# Mutations in a minibinder designed against an Actinomyces DivIVA domain-containing protein

The target is a DivIVA domain-containing protein from Actinomyces, possibly a single domain of it.

Target sequence: MTNDDRTPIAPVPELPPVTREPPAVALTASSTRAQSFAVVRFRQGYRVQDVDRLMNEAATTLAAWEAAGAGAATTAGAVTAAGSAVPAGVSLQSRQVSDVLFPTTMFRPGYDQEEVDEFLDEVARTLRTWENWA

Starting minibinder sequence: SPEERVERLFEEAKAALRAARRAGASESELAEIAMTVLDNYYLLREVRAAGVLTREQEKEARRKAKSVSEAQPSSEEFIRYVLRRFGLDD

In silico complex, binder last:
Amino acid sequence: MTNDDRTPIAPVPELPPVTREPPAVALTASSTRAQSFAVVRFRQGYRVQDVDRLMNEAATTLAAWEAAGAGAATTAGAVTAAGSAVPAGVSLQSRQVSDVLFPTTMFRPGYDQEEVDEFLDEVARTLRTWENWA
Amino acid sequence: SPEERVERLFEEAKAALRAARRAGASESELAEIAMTVLDNYYLLREVRAAGVLTREQEKEARRKAKSVSEAQPSSEEFIRYVLRRFGLDD
Repeated sequence: MTNDDRTPIAPVPELPPVTREPPAVALTASSTRAQSFAVVRFRQGYRVQDVDRLMNEAATTLAAWEAAGAGAATTAGAVTAAGSAVPAGVSLQSRQVSDVLFPTTMFRPGYDQEEVDEFLDEVARTLRTWENWA
Repeated sequence: SPEERVERLFEEAKAALRAARRAGASESELAEIAMTVLDNYYLLREVRAAGVLTREQEKEARRKAKSVSEAQPSSEEFIRYVLRRFGLDD
């Protein structure tokens, strides 16, 4: 008796690679770096140095999310990213932006508080969208 | 404390308005300083009531101050209102 009744195994259907489309967001690292605010002199304003520092951190964090989003949209990047919820280089959370308090000034140039607050609301929304996607 | 910090901001704004008036600052400049006085007045009230300082309270205080300013018939009347309310019209 020959025990050679193995038929060739039918090819296993290839599973499609798993990818994730990044979310649509209003702000990018680039647009955040390009953002400017009115400078006020006689009205109370936010200290320029502290706002600029936060903007730099926001732009860096958005760049990290954008890189993760681009990677997850490809087959190779999606495989690599499967083990990590938060990409390297994310340093600023949506909640931190929502809760930030800046020093104010009337004795040095300051940024218009309404303009800064309106932009930070958009930063917080953009960061929350990324954080929910991850 | 957050209350002590806001009290300092309020006192500084009042002093700035008094000094600017004495120095002959323009109506536009005086109106801007007067808004800062009201902003910090309402923020102090929010912080005293809540015991904490938040960015949402800063926004609320500015909204209340803006409402008072908009209720005045002119920039000059607004400045006078703030000067009289806080005893700065000497």

All structures and outcomes described here are computed predictions of the binding interface, not measurements.

## Round 1: E58V

Glu58, in helix 3 of the binder, only grazes target residues Tyr46 and Leu101. Replacing it with valine leaves the ranking essentially unchanged, and the starting sequence remains the working design. Val58 brushes the same residues and target Asp117. Nearby, binder Arg62 gains a hydrogen bond to target Gln113, and binder Lys66 a salt bridge to target Glu114, with no net benefit.

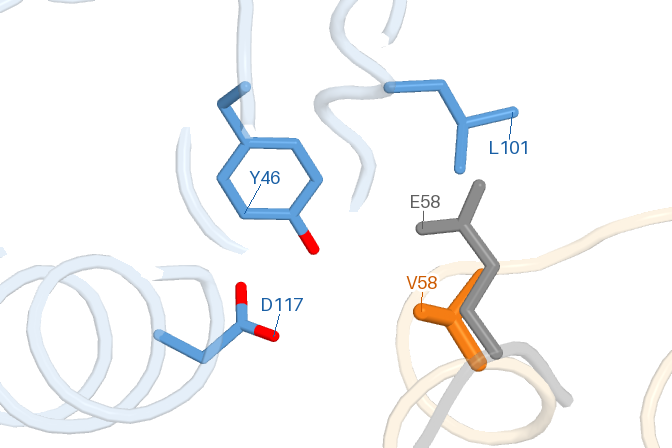
E58V beside target Tyr46, Leu101 and Asp117, with the old side chain in gray, the new one in orange and target residues in blue. In every panel, a dashed line is a polar contact in that particular model; the discussion ignores those that don't recur across predictions.

## Round 2: I33M+T54L

Ile33, in binder helix 2, rests against target Phe42 and Met106, while the binder's loop residue Thr54 lightly contacts target Leu101. The double mutant ranks far lower and is dropped. No reliable complex is predicted. Flexible methionine may fit the hydrophobic patch less well than branched isoleucine, or leucine may disturb the loop, but the two effects cannot be separated.

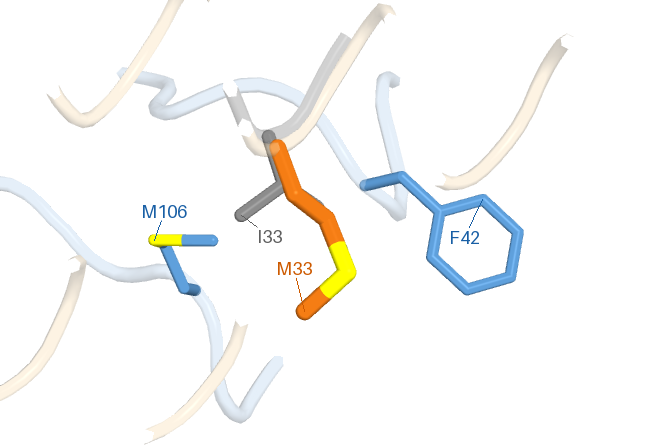
I33M superimposed on the earlier design's pose, with target Phe42 and Met106.

## Round 3: M35H

Met35, in binder helix 2, lies against target Arg43. With histidine here the design scores about the same, and the mutation is not retained. His35 keeps the Arg43 contact, suggesting some freedom in which side chain supplies it. Binder Arg55 loses its hydrogen bond to the backbone of target Ser98 without evident cost.

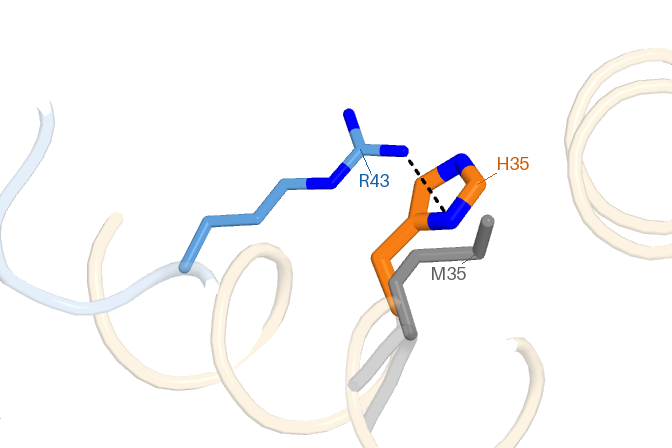
M35H next to target Arg43.

## Round 4: E32Q

Glu32, also in binder helix 2, contacts target Phe42 and Arg43. The predicted effect of glutamine is positive, and E32Q enters the working design. Gln32 touches the same residues, so the contacts alone do not explain the gain. The glutamate had no salt bridge to Arg43, and a neutral amide of similar shape may be easier to shield from water beside an aromatic ring.

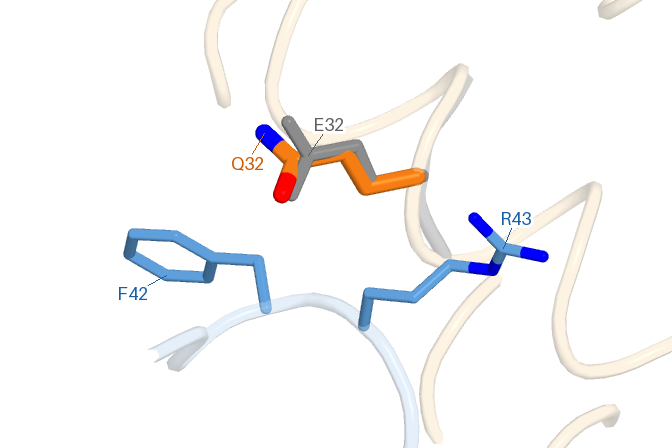
E32Q with target Phe42 and Arg43.

## Round 5: R5N

Arg5, in binder helix 1, has no persistent contact with the target. The asparagine variant scores below the working design and is set aside. Asn5 makes no lasting contact either. The cause may be indirect, since asparagine is a poorer helix former and the mutation removes a positive charge.

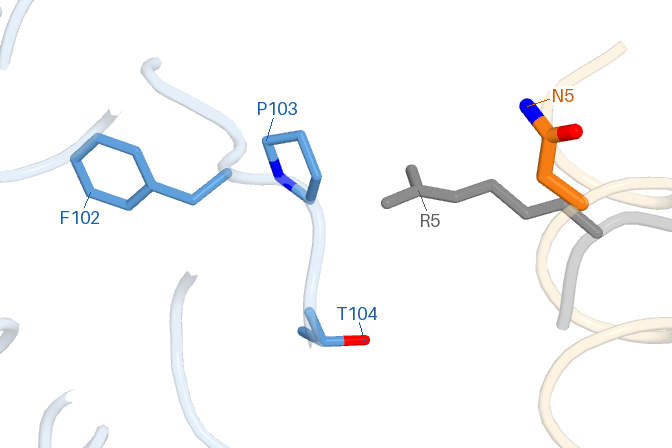
R5N and target Phe102, Pro103 and Thr104.

## Round 6: R62Y

Arg62, in binder helix 3, lies along target Gln113 and forms a salt bridge with target Asp117. Tyrosine is computed to be strongly unfavorable and is rejected. The variant has no dependable docked position, probably because a rigid, neutral ring cannot replace the charge pairing with the aspartate.

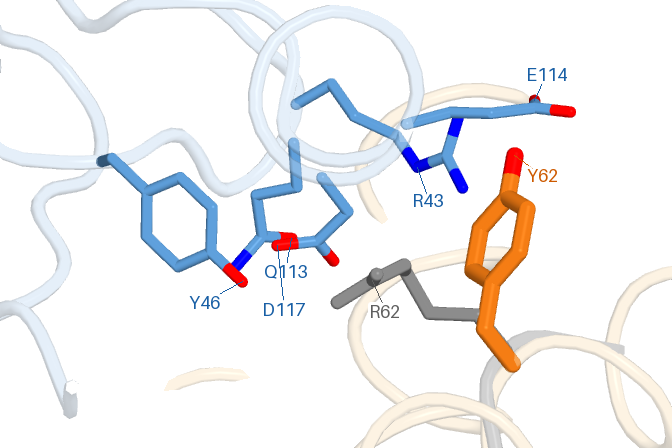
R62Y overlaid on the earlier design's pose, with target Arg43, Tyr46, Gln113, Glu114 and Asp117.

## Round 7: R62E

Glutamate now replaces binder Arg62, the partner of target Gln113 and Asp117. This variant ranks far lower, so arginine stays. The prediction again fails to settle on a complex. Besides removing the salt bridge, the mutation would bring a negative charge toward target Asp117 and Glu114, where repulsion is likely.

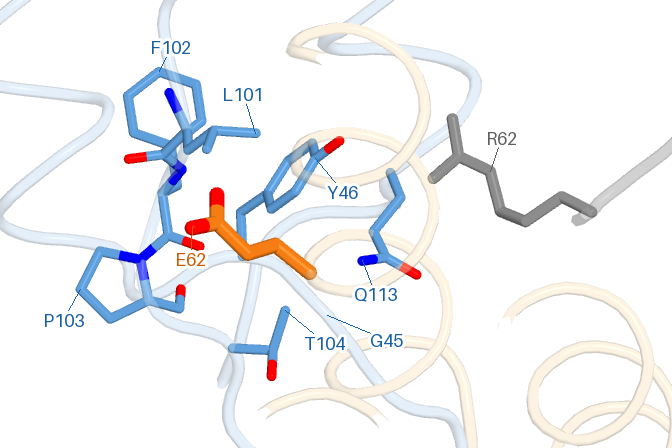
R62E placed on the earlier design's pose, with target residues including Tyr46, Leu101 and Gln113.

## Round 8: R55N

Arg55, in binder helix 3, contacts target Val100 and forms salt bridges with target Asp117 and Asp121. Asparagine has a large negative predicted effect and is not adopted. The binder can no longer be placed with confidence. A short, neutral amide presumably lacks both the reach and the charge to engage these aspartates.

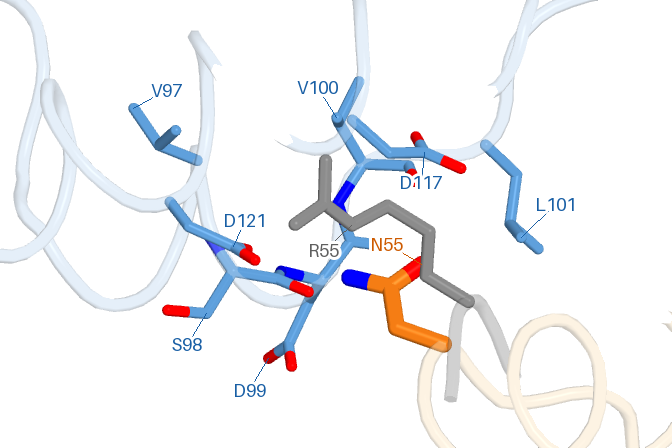
R55N superimposed on the earlier design's pose, with target residues including Val100, Asp117 and Asp121.

## Round 9: L9R

Leu9, in binder helix 1, makes only marginal contact with target Gln44 and Thr104. The arginine variant is predicted to bind more tightly, and L9R joins E32Q in the working design. Arg9 forms a hydrogen bond to Gln44, which leucine's side chain cannot do, and a long polar residue plausibly suits this polar edge of the site.

The gain comes despite other shifts. Binder Ile33 loses contact with target Phe107, binder Arg55 loses contact with target Val100, and binder Glu56 now sits near the similarly charged target Asp121.

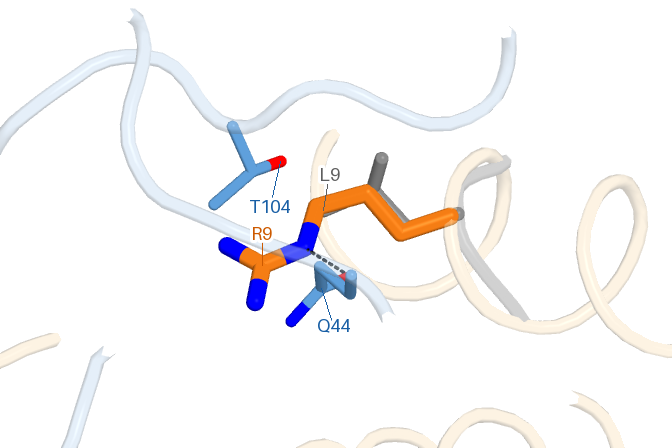
L9R with target Gln44 and Thr104.

## Round 10: R55A

In the working design, binder Arg55 rests on target Asp117 and Leu120 and pairs with the charges of Asp117 and Asp121. Shortened to alanine, it gives a design that scores far below, and the mutation is discarded. No trustworthy binding mode emerges. Because alanine is a good helix former, this result and R55N together point to loss of the long, charged side chain as the likely cause.

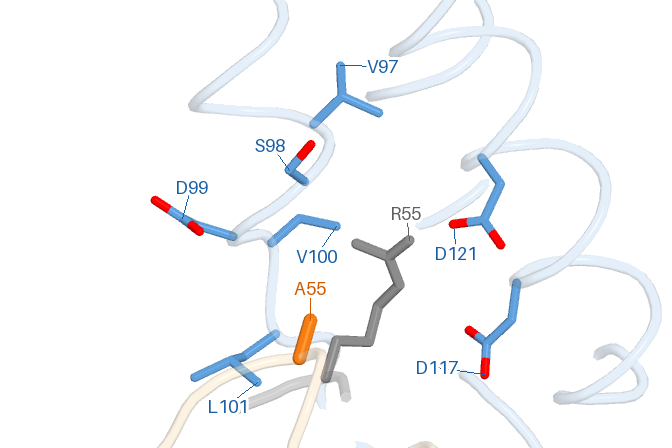
R55A with target residues including Val100, Leu101, Asp117 and Asp121.

## Round 11: Y42F

The binder's Tyr42, in helix 2, has no consistent contact with the target. The predicted effect of phenylalanine is neutral, and tyrosine is kept. The new ring also stays clear of the target, so the hydroxyl appears dispensable. Binder Arg55 regains contact with target Val100, to no evident advantage.

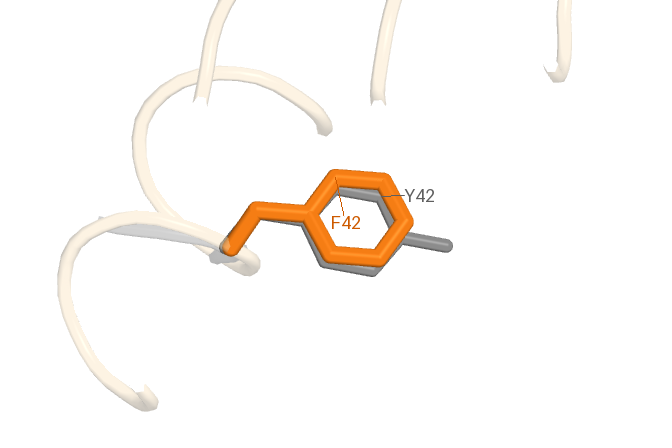
Y42F, with no target residue close enough to be drawn.

## Round 12: Q32E+R62K

Binder Gln32 contacts target Phe42 and Arg43, and binder Arg62 contacts target Gln113 and pairs with Asp117. Together, the mutations are computed to be highly unfavorable, and neither is carried forward. The placement of the binder becomes uncertain.

Glu32 was compatible with a defined complex earlier, which casts suspicion on Lys62, although it is not tested alone. Lysine keeps the charge but is shorter and lacks the flat guanidinium group that fits a carboxylate so well.

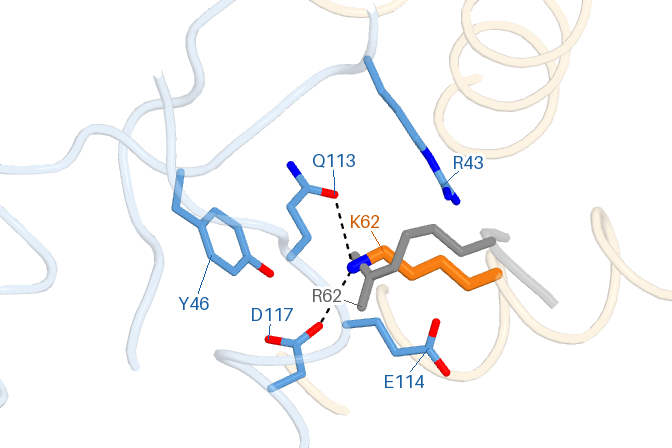
R62K with target Arg43, Tyr46, Gln113, Glu114 and Asp117.

## Round 13: S1G

Ser1, at the binder's N terminus, makes no sustained target contact. The glycine variant ranks level with the working design, which is left as it is. Gly1 likewise does not engage the target, as expected for a chain end outside the interface.

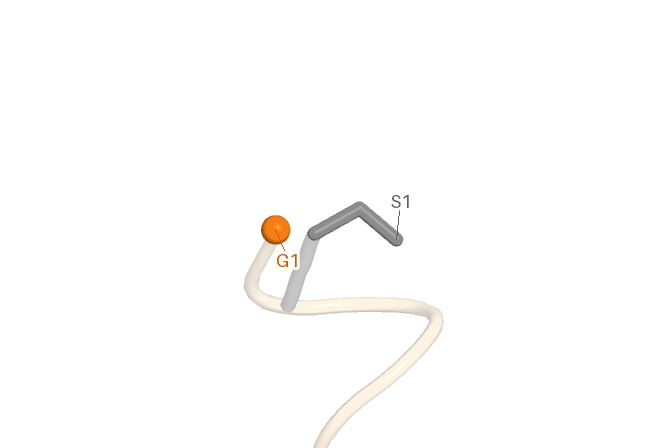
S1G, with no target residue near enough to be shown.

## Round 14: E29L

Glu29, in binder helix 2, leans against target Phe42. With leucine the design is predicted to bind more weakly, so glutamate is retained. Leu29 still contacts Phe42, and binder Arg55 picks up target Val100, so the contacts do not account for the loss. The position may be exposed enough to prefer a polar residue despite its aromatic neighbor.

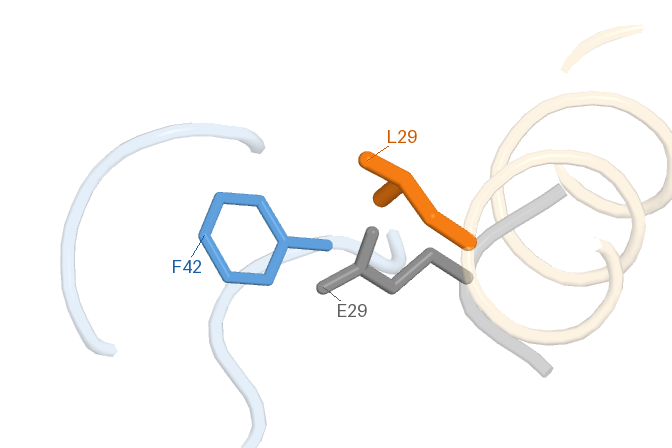
E29L beside target Phe42.

## Round 15: R62M

Methionine takes the place of binder Arg62, which runs alongside target Gln113 to reach Asp117. The variant scores far below the working design and is abandoned. No well-defined complex is obtained. Methionine offers a long, flexible chain without the charged tip, so packing alone seems insufficient. With the other substitutions here, this suggests a need for the guanidinium group itself.

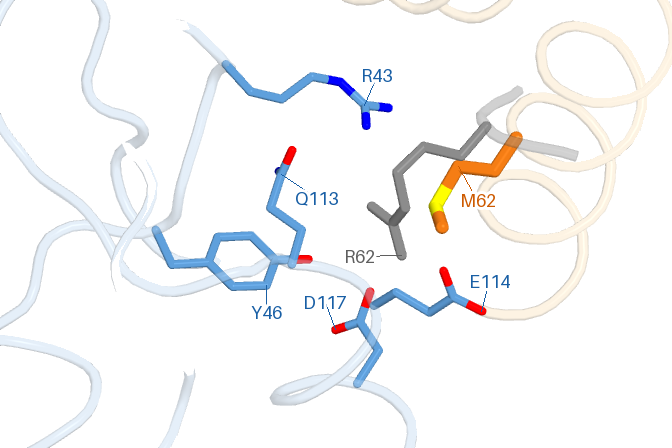
R62M overlaid on the earlier design's pose, with target Arg43, Tyr46, Gln113, Glu114 and Asp117.

## Round 16: T36A+D39Y

In binder helix 2, Thr36 hydrogen-bonds to the backbone of target Gln44 and sits against Gln44 and Met106, while Asp39 forms a salt bridge with target Arg43. The pair of mutations ranks much lower and is not kept.

Ala36 only skims target Met106, Tyr39 rests on target Gln44, and binder Met35 loses its contact with target Arg43. The hydrogen bond and salt bridge are both gone, which probably explains the decline, though each mutation's share is unknown.

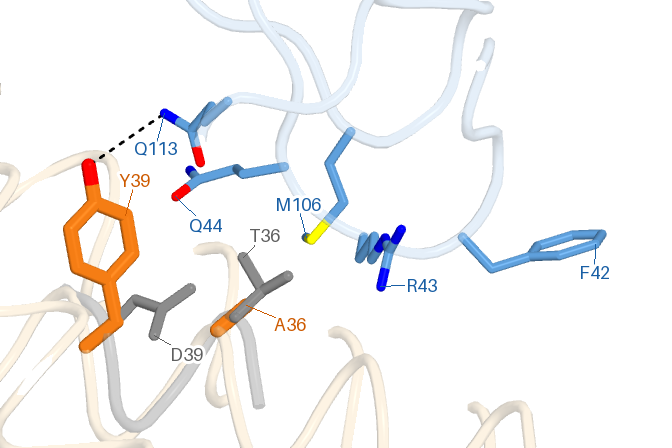
T36A+D39Y with target Phe42, Arg43, Gln44, Met106 and Gln113.

## Round 17: T36L

This round changes only binder Thr36, which touches target Gln44 and Met106 and hydrogen-bonds to the Gln44 backbone. The predicted effect is strongly negative, and threonine stays.

Leu36 contacts target Gln44, Met106 and Phe107. Binder Arg9 gains contact with target Thr104 and Met106, and binder Arg55 with Val100. However, the backbone hydrogen bond disappears, binder Asp39 and Met35 disengage from target Arg43, and Arg55 no longer packs against target Asp117. Leucine's bulk probably shifts the helix, and the added packing does not appear to make up for the lost polar interactions.

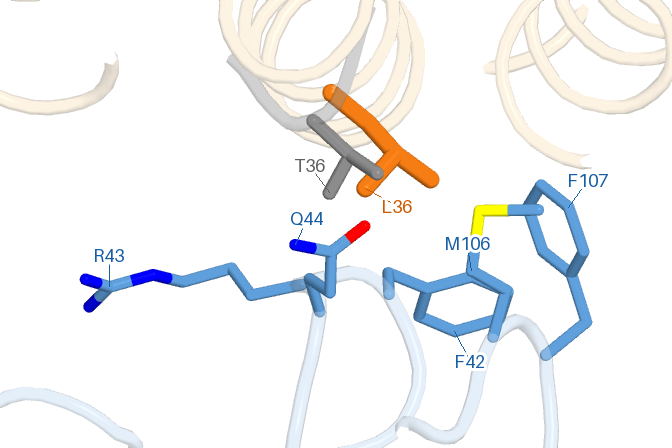
T36L with target Phe42, Arg43, Gln44, Met106 and Phe107.

## Round 18: M35L+E58Q

Binder Met35 lies against target Arg43, and binder Glu58 grazes target Tyr46, Leu101 and Gln113. The double mutant ranks higher, and both mutations pass into the working design.

Leu35 preserves the Arg43 contact, and Gln58 lightly touches Tyr46 and Leu101. New hydrogen bonds link binder Thr36 to target Arg43 and binder Arg62 to target Gln113. Leucine may steady the helix, and glutamine removes a negative charge near an acidic surface. Neither can be credited individually, particularly as M35H and E58V each made little difference.

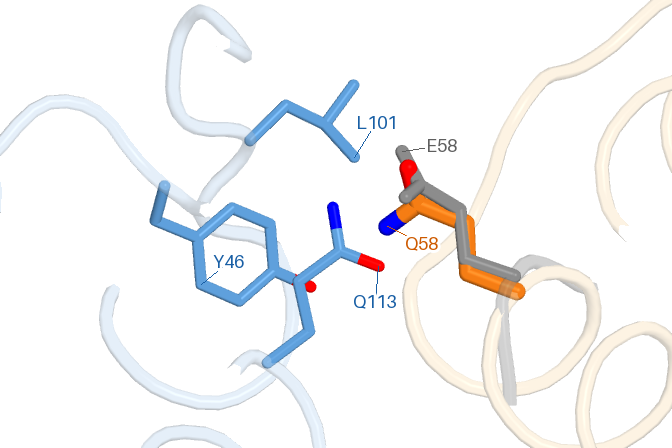
E58Q with target Tyr46, Leu101 and Gln113.

## Round 19: D39E

Binder Asp39 forms a salt bridge with target Arg43. Lengthening it to glutamate is computed to be unfavorable, and aspartate remains. Glu39 still makes the salt bridge, so no lost contact explains the result. The extra methylene may give poorer geometry or more flexibility to restrain.

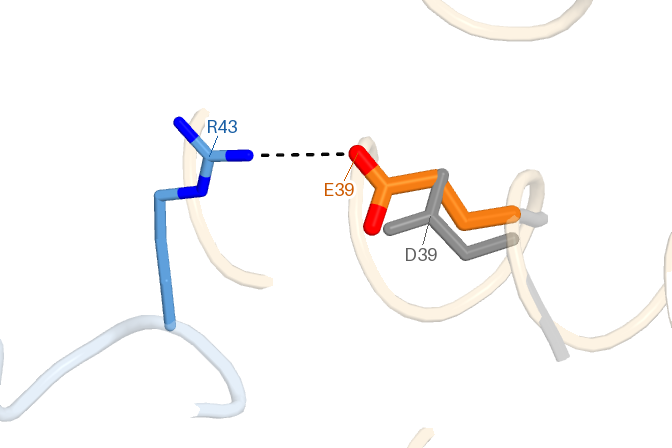
D39E next to target Arg43.

## Final design

The best design is that of round 18, carrying L9R+E32Q+M35L+E58Q. It ranks far higher than the starting design, and its interface is predicted with confidence.

Final sequence: SPEERVERRFEEAKAALRAARRAGASESELAQIALTVLDNYYLLREVRAAGVLTREQQKEARRKAKSVSEAQPSSEEFIRYVLRRFGLDD

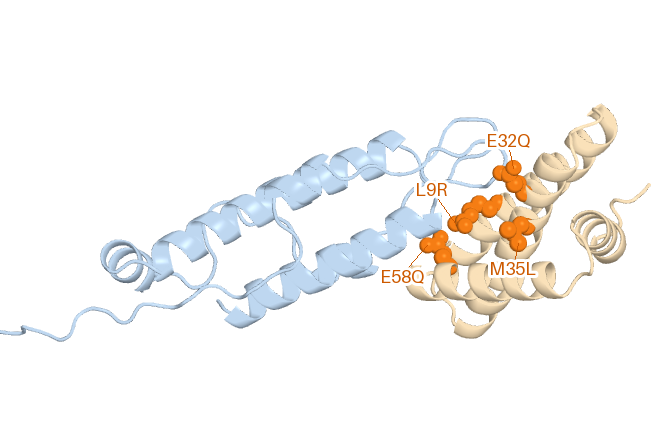
The whole final complex, with the target in pale blue, the binder in pale orange and side chains that differ from the start as orange spheres.

## What the predictions favor for this target

At the target's acidic helix, the predictions favor arginine at binder positions 55 and 62. Arg55 pairs with target Asp117 and Asp121 and rests on Leu120, while Arg62 engages target Gln113 and Asp117. Binder Lys59 adds a salt bridge to Asp121, though it was never varied.

At the target loop containing Phe42, Arg43 and Gln44, they favor a small hydrogen-bonding side chain at binder position 36 (threonine), a short acid at 39 (aspartate) and neutral glutamine over glutamate at 32. Binder Asn40 also hydrogen-bonds to Gln44. Hydrophobic contact comes from binder Ile33 on target Phe42 and Met106, Ala16 on Phe107 and Leu53 on Leu101, none of them tested individually. Arginine is preferred to leucine at binder position 9, although its hydrogen bond to Gln44 is not a steady feature of the final model. Leu35 and Gln58 are favored as a pair.

The predictions argue against replacing Arg55 or Arg62, lengthening Asp39, placing asparagine at position 5, and exchanging the polar residues at 29 or 36 for leucine, even where that keeps or adds packing against the target.